Scientist: The target is an N-acetyltransferase from Enterobacterales, with this sequence: MVEEVIFPQEKQQILDEINGWLTTVYPYKKSPAYLCDPIDRASNFFRIDTHRKKFSIYLRFGKTWASSQNKSIVIAKIRFEKERSGHGSTLLNLLAVIAQEYNYETIAIESVNDNSRNFAFKFGFSEYQTDNDYIITTDKLATVLKKSHESTLTLG

The starting minibinder is: MDLRGMSVEELYEFFEDYFDADDDDKEYARAVLREIYRAYRGSSSPEVRAVLAKNFYRIAYANFGINITQEVLEALLNARDEREFLRLLRAQ

Predicted starting complex, target first:
């Protein structure tokens, strides 16, 4: 049972971090990500959406299917205009950092297709209940990403 | 531009184009917010009203950095007339 309350400050801070990352991906003048609902005083769940021709990212935070006991992050939609641009892995790194900072235990990818399934396997996600939904603990994802980053630096 | 009478699909296309243009013209953004209010007040369609309300909120954040509450959003979109709407908008 997820009973943890998420205050508006956390929602705003997470939104700001995602928009900060998005400006490094695409130099937009306006903030491309937004809270799906007007900010509330406190809640156990919130959503952040984008919708642009070059990318689409839809995220759920807090009480989700990916954990019954603790906060989780679910990637409900992920699409970048250019495949294999590295944007997916830098998104995962951002989400792992957010999850560590705000105590989200689990990160998940739902409704996968062949590309996102391969992406999930590459980063150590495991099937959860169906072959369309994948999960990983934040700690495991952070470890996987740290090892991948260290390998990249030795090449470069 | 005139958003009144647009279908849900036409509104989606308008706002998709609006955000993809990535224009930071705040005067135009204010004009779009006013047109959303006009279209919202003139529509009886819950689906059209939902699209308009979502994009009002989204533009307020994207162009002006303001995350308005549900109460403020409802007060703006249900303002009795445009003068009241503009007064409430300026208070944000």

Colleague: Every structure and change in binding here is a prediction, not a measurement.

Scientist: Is binding impaired by Q70L?

Colleague: No, it's predicted to be preserved. Either side chain at this spot in binder helix 4 rests against target Pro38. The mutant adds a backbone hydrogen bond to target Asp40, while binder Asp24 loses touch with target Lys29. The starting design remains the parent sequence.

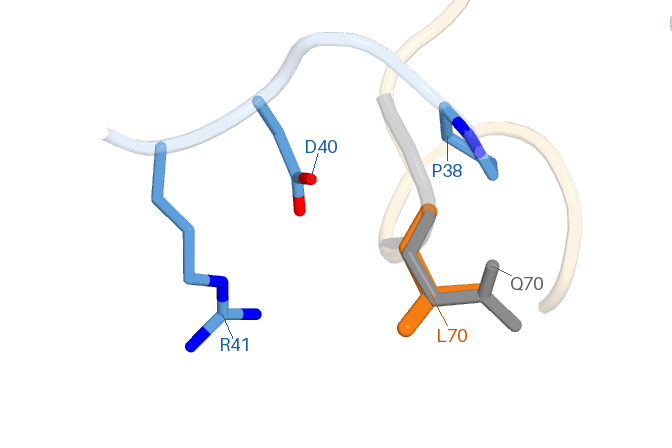
Q70L beside target Pro38, Asp40 and Arg41, with the old side chain gray, the new one orange and target residues blue. Throughout, dashed lines are the polar contacts of just the one model drawn; the text follows the consensus of the predictions, so the two can differ.

Scientist: If the parent sequence acquires F19E+D23Y+Q70V, which way does binding move?

Colleague: Downward, the prediction says. In the parent, binder Phe19 makes a backbone hydrogen bond to target Arg52, Asp23 grazes target Lys30, and Gln70 lies against target Pro38. The mutant can't be placed reliably on the target, so contacts don't reveal which mutation hurts.

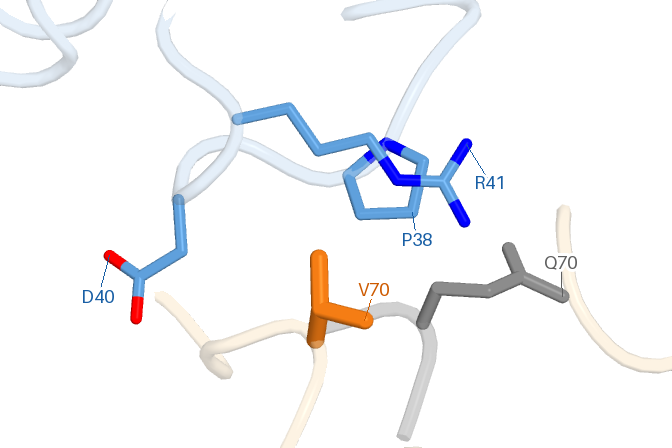
Q70V near target Pro38, Asp40 and Arg41.

Scientist: Compare E16S+Y18D+A62E with the parent sequence: which binds more tightly?

Colleague: The parent, by a wide predicted margin. Its Glu16 hydrogen-bonds to target His51, its Tyr18 makes a backbone hydrogen bond to target Lys30, and its Ala62 just reaches target Lys30 and Ser31. Serine may be too short or glutamate too crowded, but these are guesses, as the mutant has no dependable pose.

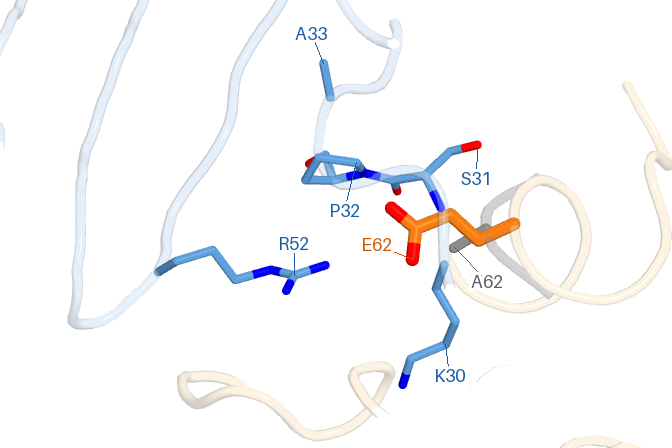
A62E laid onto the parent's pose, with target Lys30 to Ala33 and Arg52.

Scientist: Is K54Q+A62L a stronger binder than the parent sequence?

Colleague: No, it's computed to be weaker. Both sites are in binder helix 3, where Lys54 leans on target Tyr34. Losing that charge or enlarging Ala62 beside the target's loop could be responsible, but the mutant's placement is uncertain and neither mutation is isolated.

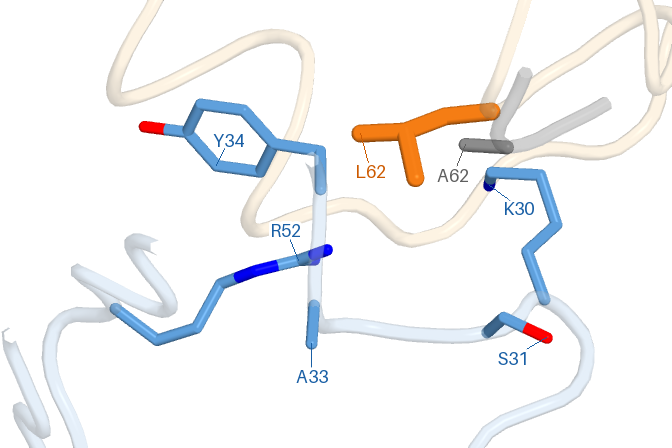
A62L among target Lys30, Ser31, Ala33, Tyr34 and Arg52.

Scientist: Is binding impaired by N63D?

Colleague: Not at all; it's predicted to be enhanced. Binder Asn63, in helix 3, already touches target Lys30. Aspartate is nearly the same shape and adds a salt bridge to that lysine, which probably explains the gain. A backbone hydrogen bond to Lys30 also passes from binder Tyr18 to Asp23. N63D joins the parent sequence.

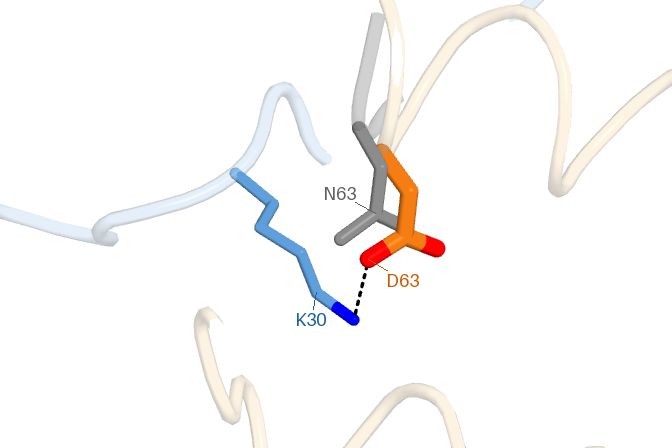
N63D next to target Lys30.

Scientist: Suppose the parent sequence picks up R58F. Where does binding go?

Colleague: Down, in the prediction. Binder Arg58, in helix 3, lies against target Tyr34 and His51 and hydrogen-bonds to the His51 backbone, despite the like charge of target Arg52 nearby. Phenylalanine keeps the packing but can't make that bond. Apparently, removing the repulsion and gaining contacts through binder Phe19 and Tyr61 doesn't compensate.

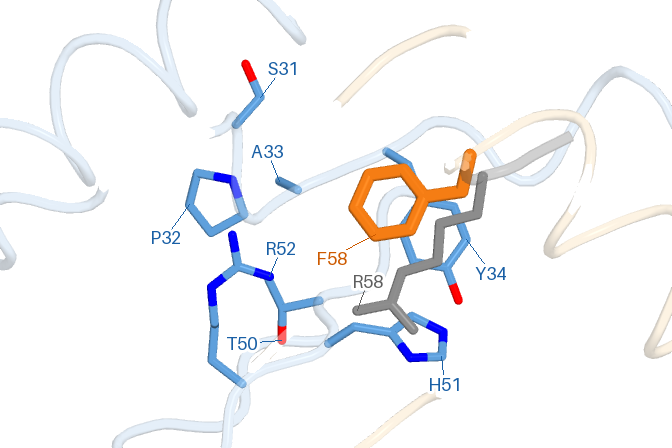
R58F with target residues including Tyr34, His51 and Arg52.

Scientist: Between D63E and the parent sequence, which binds more tightly?

Colleague: The parent is expected to. Glutamate still forms the salt bridge with target Lys30, while the backbone bond to that lysine returns from binder Asp23 to Tyr18. The contacts don't clearly explain the loss; perhaps the extra methylene fits less well, so that charge alone isn't enough.

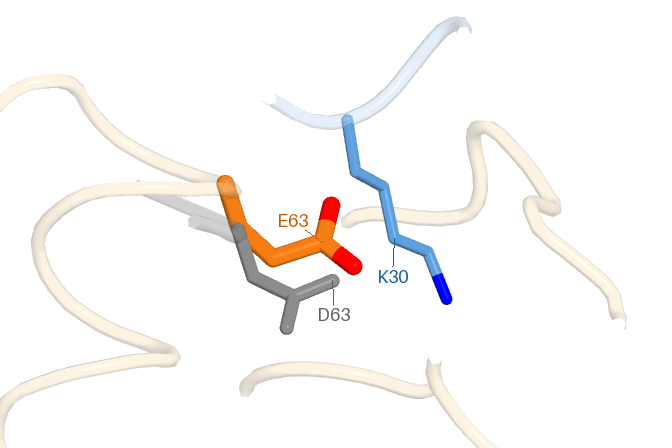
D63E beside target Lys30.

Scientist: Is D22S+D23F a stronger binder than the parent sequence?

Colleague: No, it's predicted to be far weaker. Binder Asp22, in a loop, nestles against target Tyr28 and Lys29, hydrogen-bonds to the backbone of target Lys29 and Lys30, and pairs with target Arg52. Binder Asp23 adds its backbone bond to Lys30. No trustworthy pose emerges for the mutant, but a short, neutral serine seems unlikely to sustain that network.

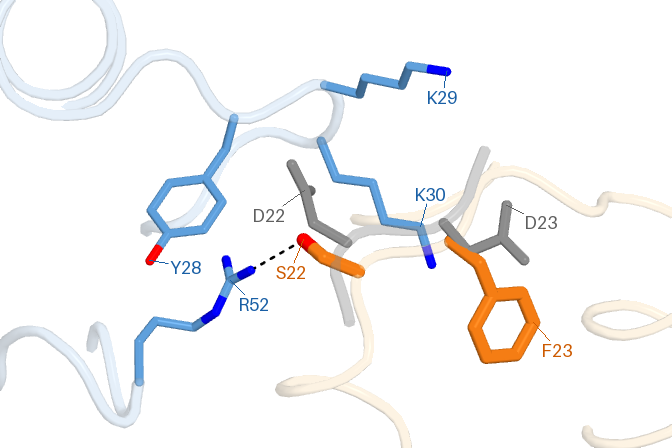
D22S+D23F with target Tyr28, Lys29, Lys30 and Arg52.

Scientist: Does E16L+D17H+Y61L impair binding?

Colleague: Yes, predicted binding is impaired. Binder Leu16 gains packing along target His51 to Lys53, but His17 lacks aspartate's salt bridge to target Lys53. Binder Tyr61 touches target Leu15 and Ser31 and hydrogen-bonds to Asn19, whereas leucine reaches only target Tyr34. The lost polar contacts may outweigh the new packing.

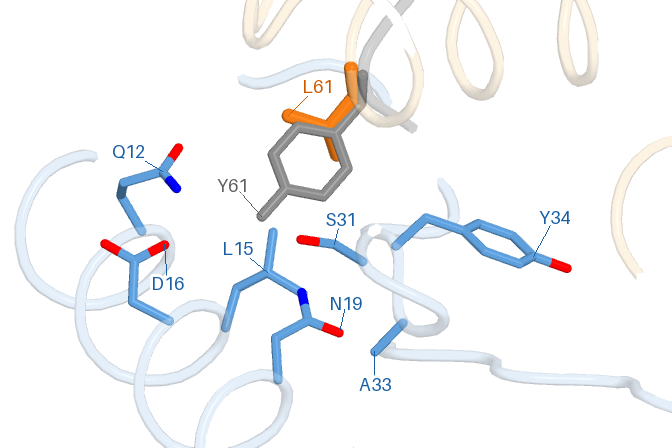
Y61L amid target residues including Leu15, Asn19, Ser31 and Tyr34.

Scientist: If the parent sequence takes on K54R+Y57G, which direction does binding move?

Colleague: Sharply upward, by the prediction. Binder residue 54 trades its contact with target Tyr34 for packing against Cys36 and a salt bridge with Asp49. Glycine gives up all of binder Tyr57's contacts with target Leu35, Asp37 and Pro38, yet binder Tyr12 and Tyr61 gain hydrogen bonds to target His51 and Asp16, respectively. Removing the ring may let the binder settle differently, though neither mutation can take sole credit. Both are carried forward.

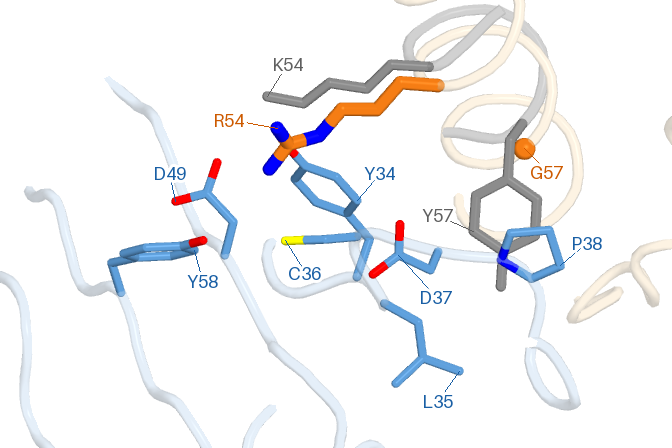
K54R+Y57G with target Tyr34 to Pro38, Asp49 and Tyr58.

Scientist: Compare R58K+N67M with this parent sequence: which holds the target more tightly?

Colleague: The parent, and the computed gap is large. Binder Lys58 keeps the contact with target Tyr34, and Met67, in a loop, adds target Gln12 and Leu15 to asparagine's partners, Leu35 and Ile39. Binder Glu16 and Tyr61 lose packing against target His51 and Tyr34, respectively, but that hardly accounts for so large a drop.

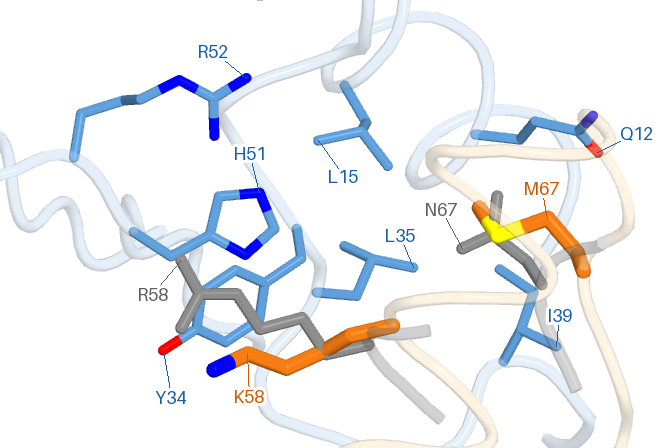
R58K+N67M with target residues including Gln12, Leu15, Tyr34 and Ile39.

Scientist: Is Y12I a stronger binder than the parent sequence?

Colleague: No, it's modelled as weaker. Binder Tyr12, in helix 1, both presses against target His51 and hydrogen-bonds to it. Isoleucine scarcely reaches the histidine, which suggests that the ring's length and its hydroxyl are useful here.

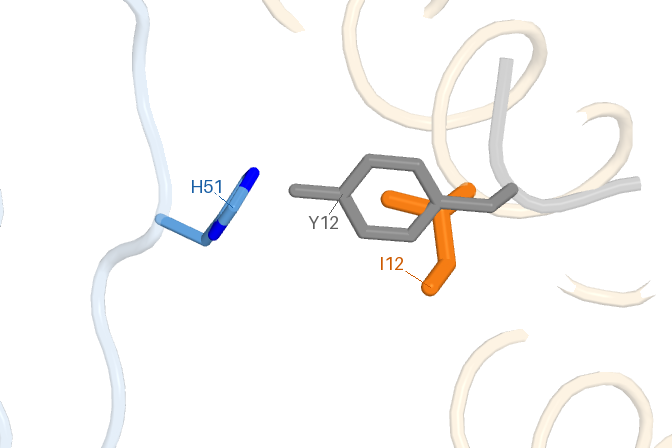
Y12I beside target His51.

Scientist: Is binding impaired by R54L+R58Y+N67E?

Colleague: Yes, severely, according to the prediction. Binder Leu54 can't keep the salt bridge to target Asp49, and Glu67 leaves target Leu35 and Ile39 for Gln12. The backbone pairing of binder Ile68 with target Ile39 goes, as does binder Tyr12's hydrogen bond. Binder Tyr58 makes new hydrogen bonds to target Ser31, Pro32 and Arg52, seemingly too little to offset those losses.

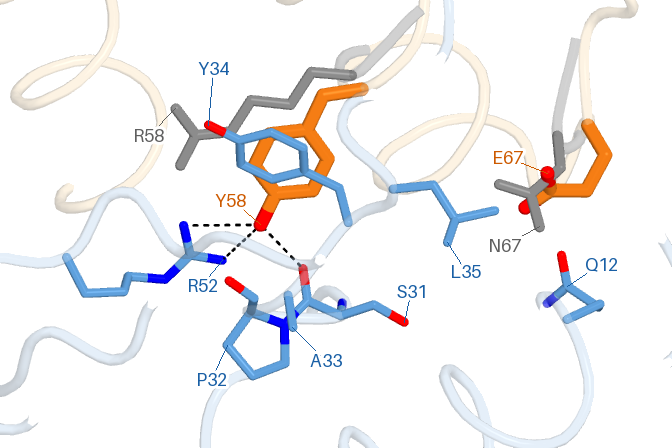
R58Y+N67E with target Gln12, Ser31 to Leu35, and Arg52.

Scientist: Suppose the parent sequence acquires V51I+V72Q. Which way does binding go?

Colleague: Probably nowhere; the prediction stays flat. These binder positions, in helices 3 and 4, have no lasting contact with the target before or after, which likely explains their tolerance. Binder Tyr61 loses its hydrogen bond to target Asp16 at no evident cost. Neither mutation is kept.

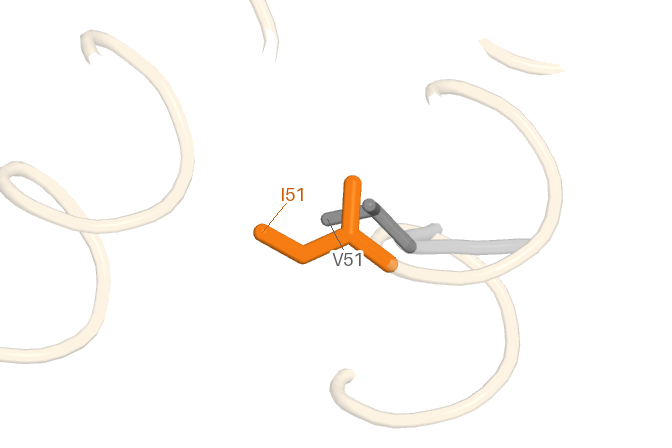
V51I, with no target residue near enough to draw.

Scientist: Which binds more tightly, A60L+Q70L+L73Q or the parent sequence?

Colleague: The mutant is predicted to. Binder Leu70 keeps glutamine's contacts with target Pro38 and Asp40 and also reaches Arg41. Binder residue 73 stays against target Pro38, and residue 60 still has no stable target partner. Since Q70L alone is neutral in the starting design, the gain may depend on its companions or on earlier mutations. All three enter the parent sequence.

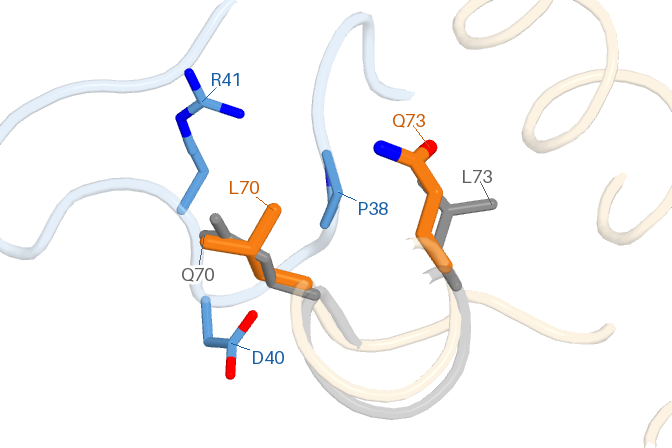
Q70L+L73Q near target Pro38, Asp40 and Arg41.

Scientist: Is R54W a stronger binder than the parent sequence?

Colleague: No, it's expected to be much weaker. In this parent, binder Arg54 lies against target Tyr34 and Cys36, close to the like charge of target Arg47 and without the Asp49 salt bridge. Tryptophan keeps both packing partners, so contacts leave the drop unexplained. The site may prefer a flexible, charged chain to a rigid ring.

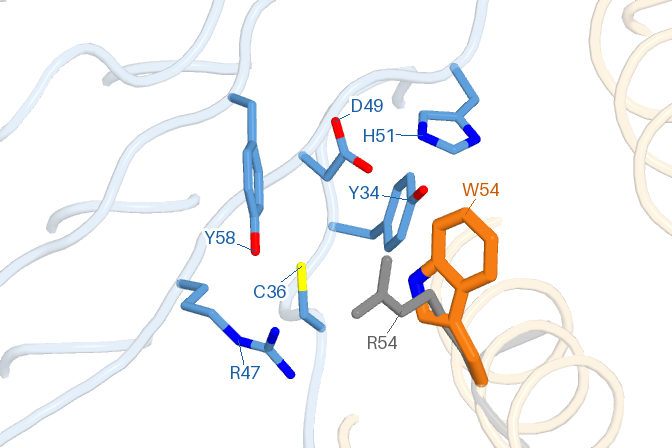
R54W with target residues including Tyr34, Cys36, Arg47 and Asp49.

Scientist: Does Y18F impair binding?

Colleague: No, computed binding is preserved. Either ring at this position in binder helix 1 only brushes target Lys30, so the hydroxyl appears dispensable. The parent keeps its tyrosine.

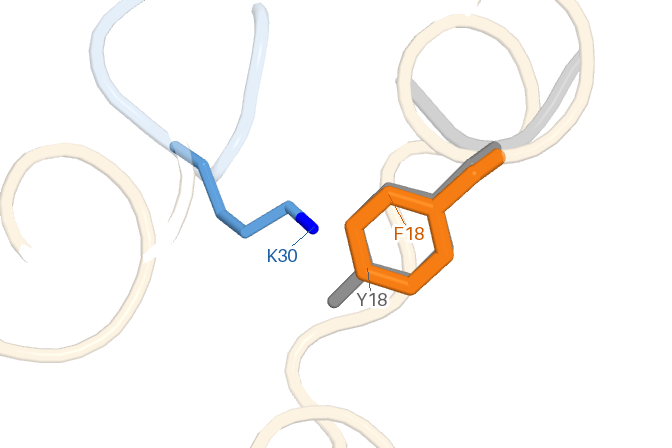
Y18F next to target Lys30.

Scientist: If the parent sequence acquires R54K+T69I, where does binding move?

Colleague: Downward, the prediction indicates. Binder Lys54 touches target Tyr34 but loses Cys36, while Ile69 rests on target Asp40 just as threonine does. Binder Ile68 gains a contact with target Pro38, but Glu16 lets go of target His51. Arginine's longer reach may matter, although T69I could share the blame.

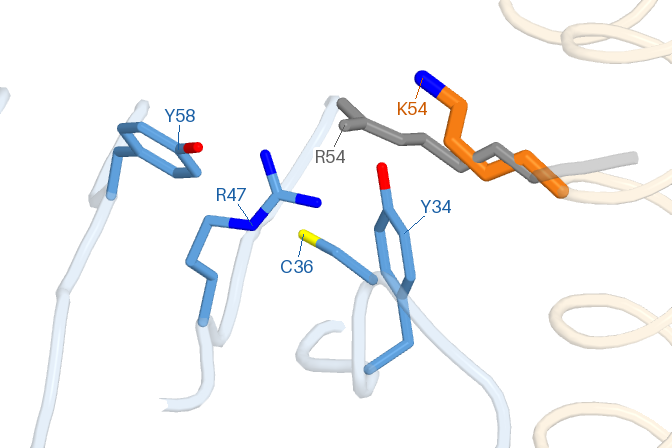
R54K with target Tyr34, Cys36, Arg47 and Tyr58.

Scientist: Which design is best overall?

Colleague: The one carrying K54R+Y57G+A60L+N63D+Q70L+L73Q. It's predicted to bind far better than the starting design, and its interface is modelled with confidence.

Its sequence is: MDLRGMSVEELYEFFEDYFDADDDDKEYARAVLREIYRAYRGSSSPEVRAVLARNFGRILYADFGINITLEVQEALLNARDEREFLRLLRAQ

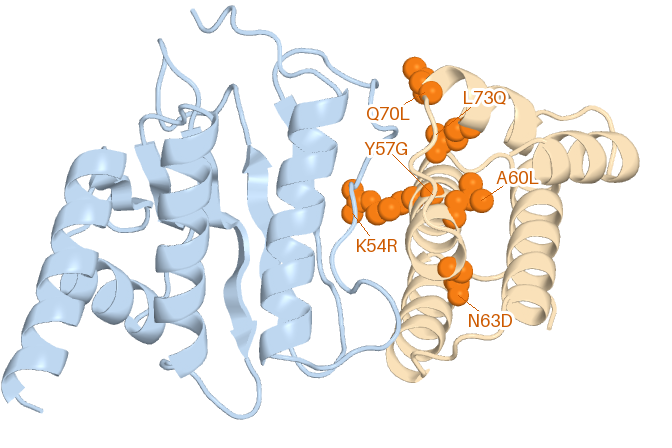
The whole final complex, with the target pale blue, the binder pale orange and side chains that differ from the start as orange spheres.

Scientist: What does this target want from a binder?

Colleague: The predictions favor acidic side chains facing the lysines in its loops. Binder Asp63 pairs with target Lys30 and outperforms both asparagine and glutamate. Binder Asp17 pairs with target Lys53, while Asp20 and Asp22 hydrogen-bond to the target's backbone at its lysines. Target His51 is held by binder Glu16 and Tyr12, where tyrosine beats isoleucine.

Around target Tyr34, they favor arginine at binder positions 54 and 58, despite positive charges nearby, along with binder Tyr61, which both packs and hydrogen-bonds to target Asn19. Glycine at binder position 57 is supported only together with Arg54. Farther along, binder Asn67 hydrogen-bonds to target Gln12, Ile68 pairs backbones with target Ile39, and Leu70 covers target Pro38 and Arg41, with a benefit seen only alongside binder Leu60 and Gln73.

They argue most directly against tryptophan at binder position 54 and phenylalanine at 58. On the less certain evidence of combined mutations, they also discourage enlarging binder Ala62, replacing Asn67, or removing the Asp22 and Asp23 pair.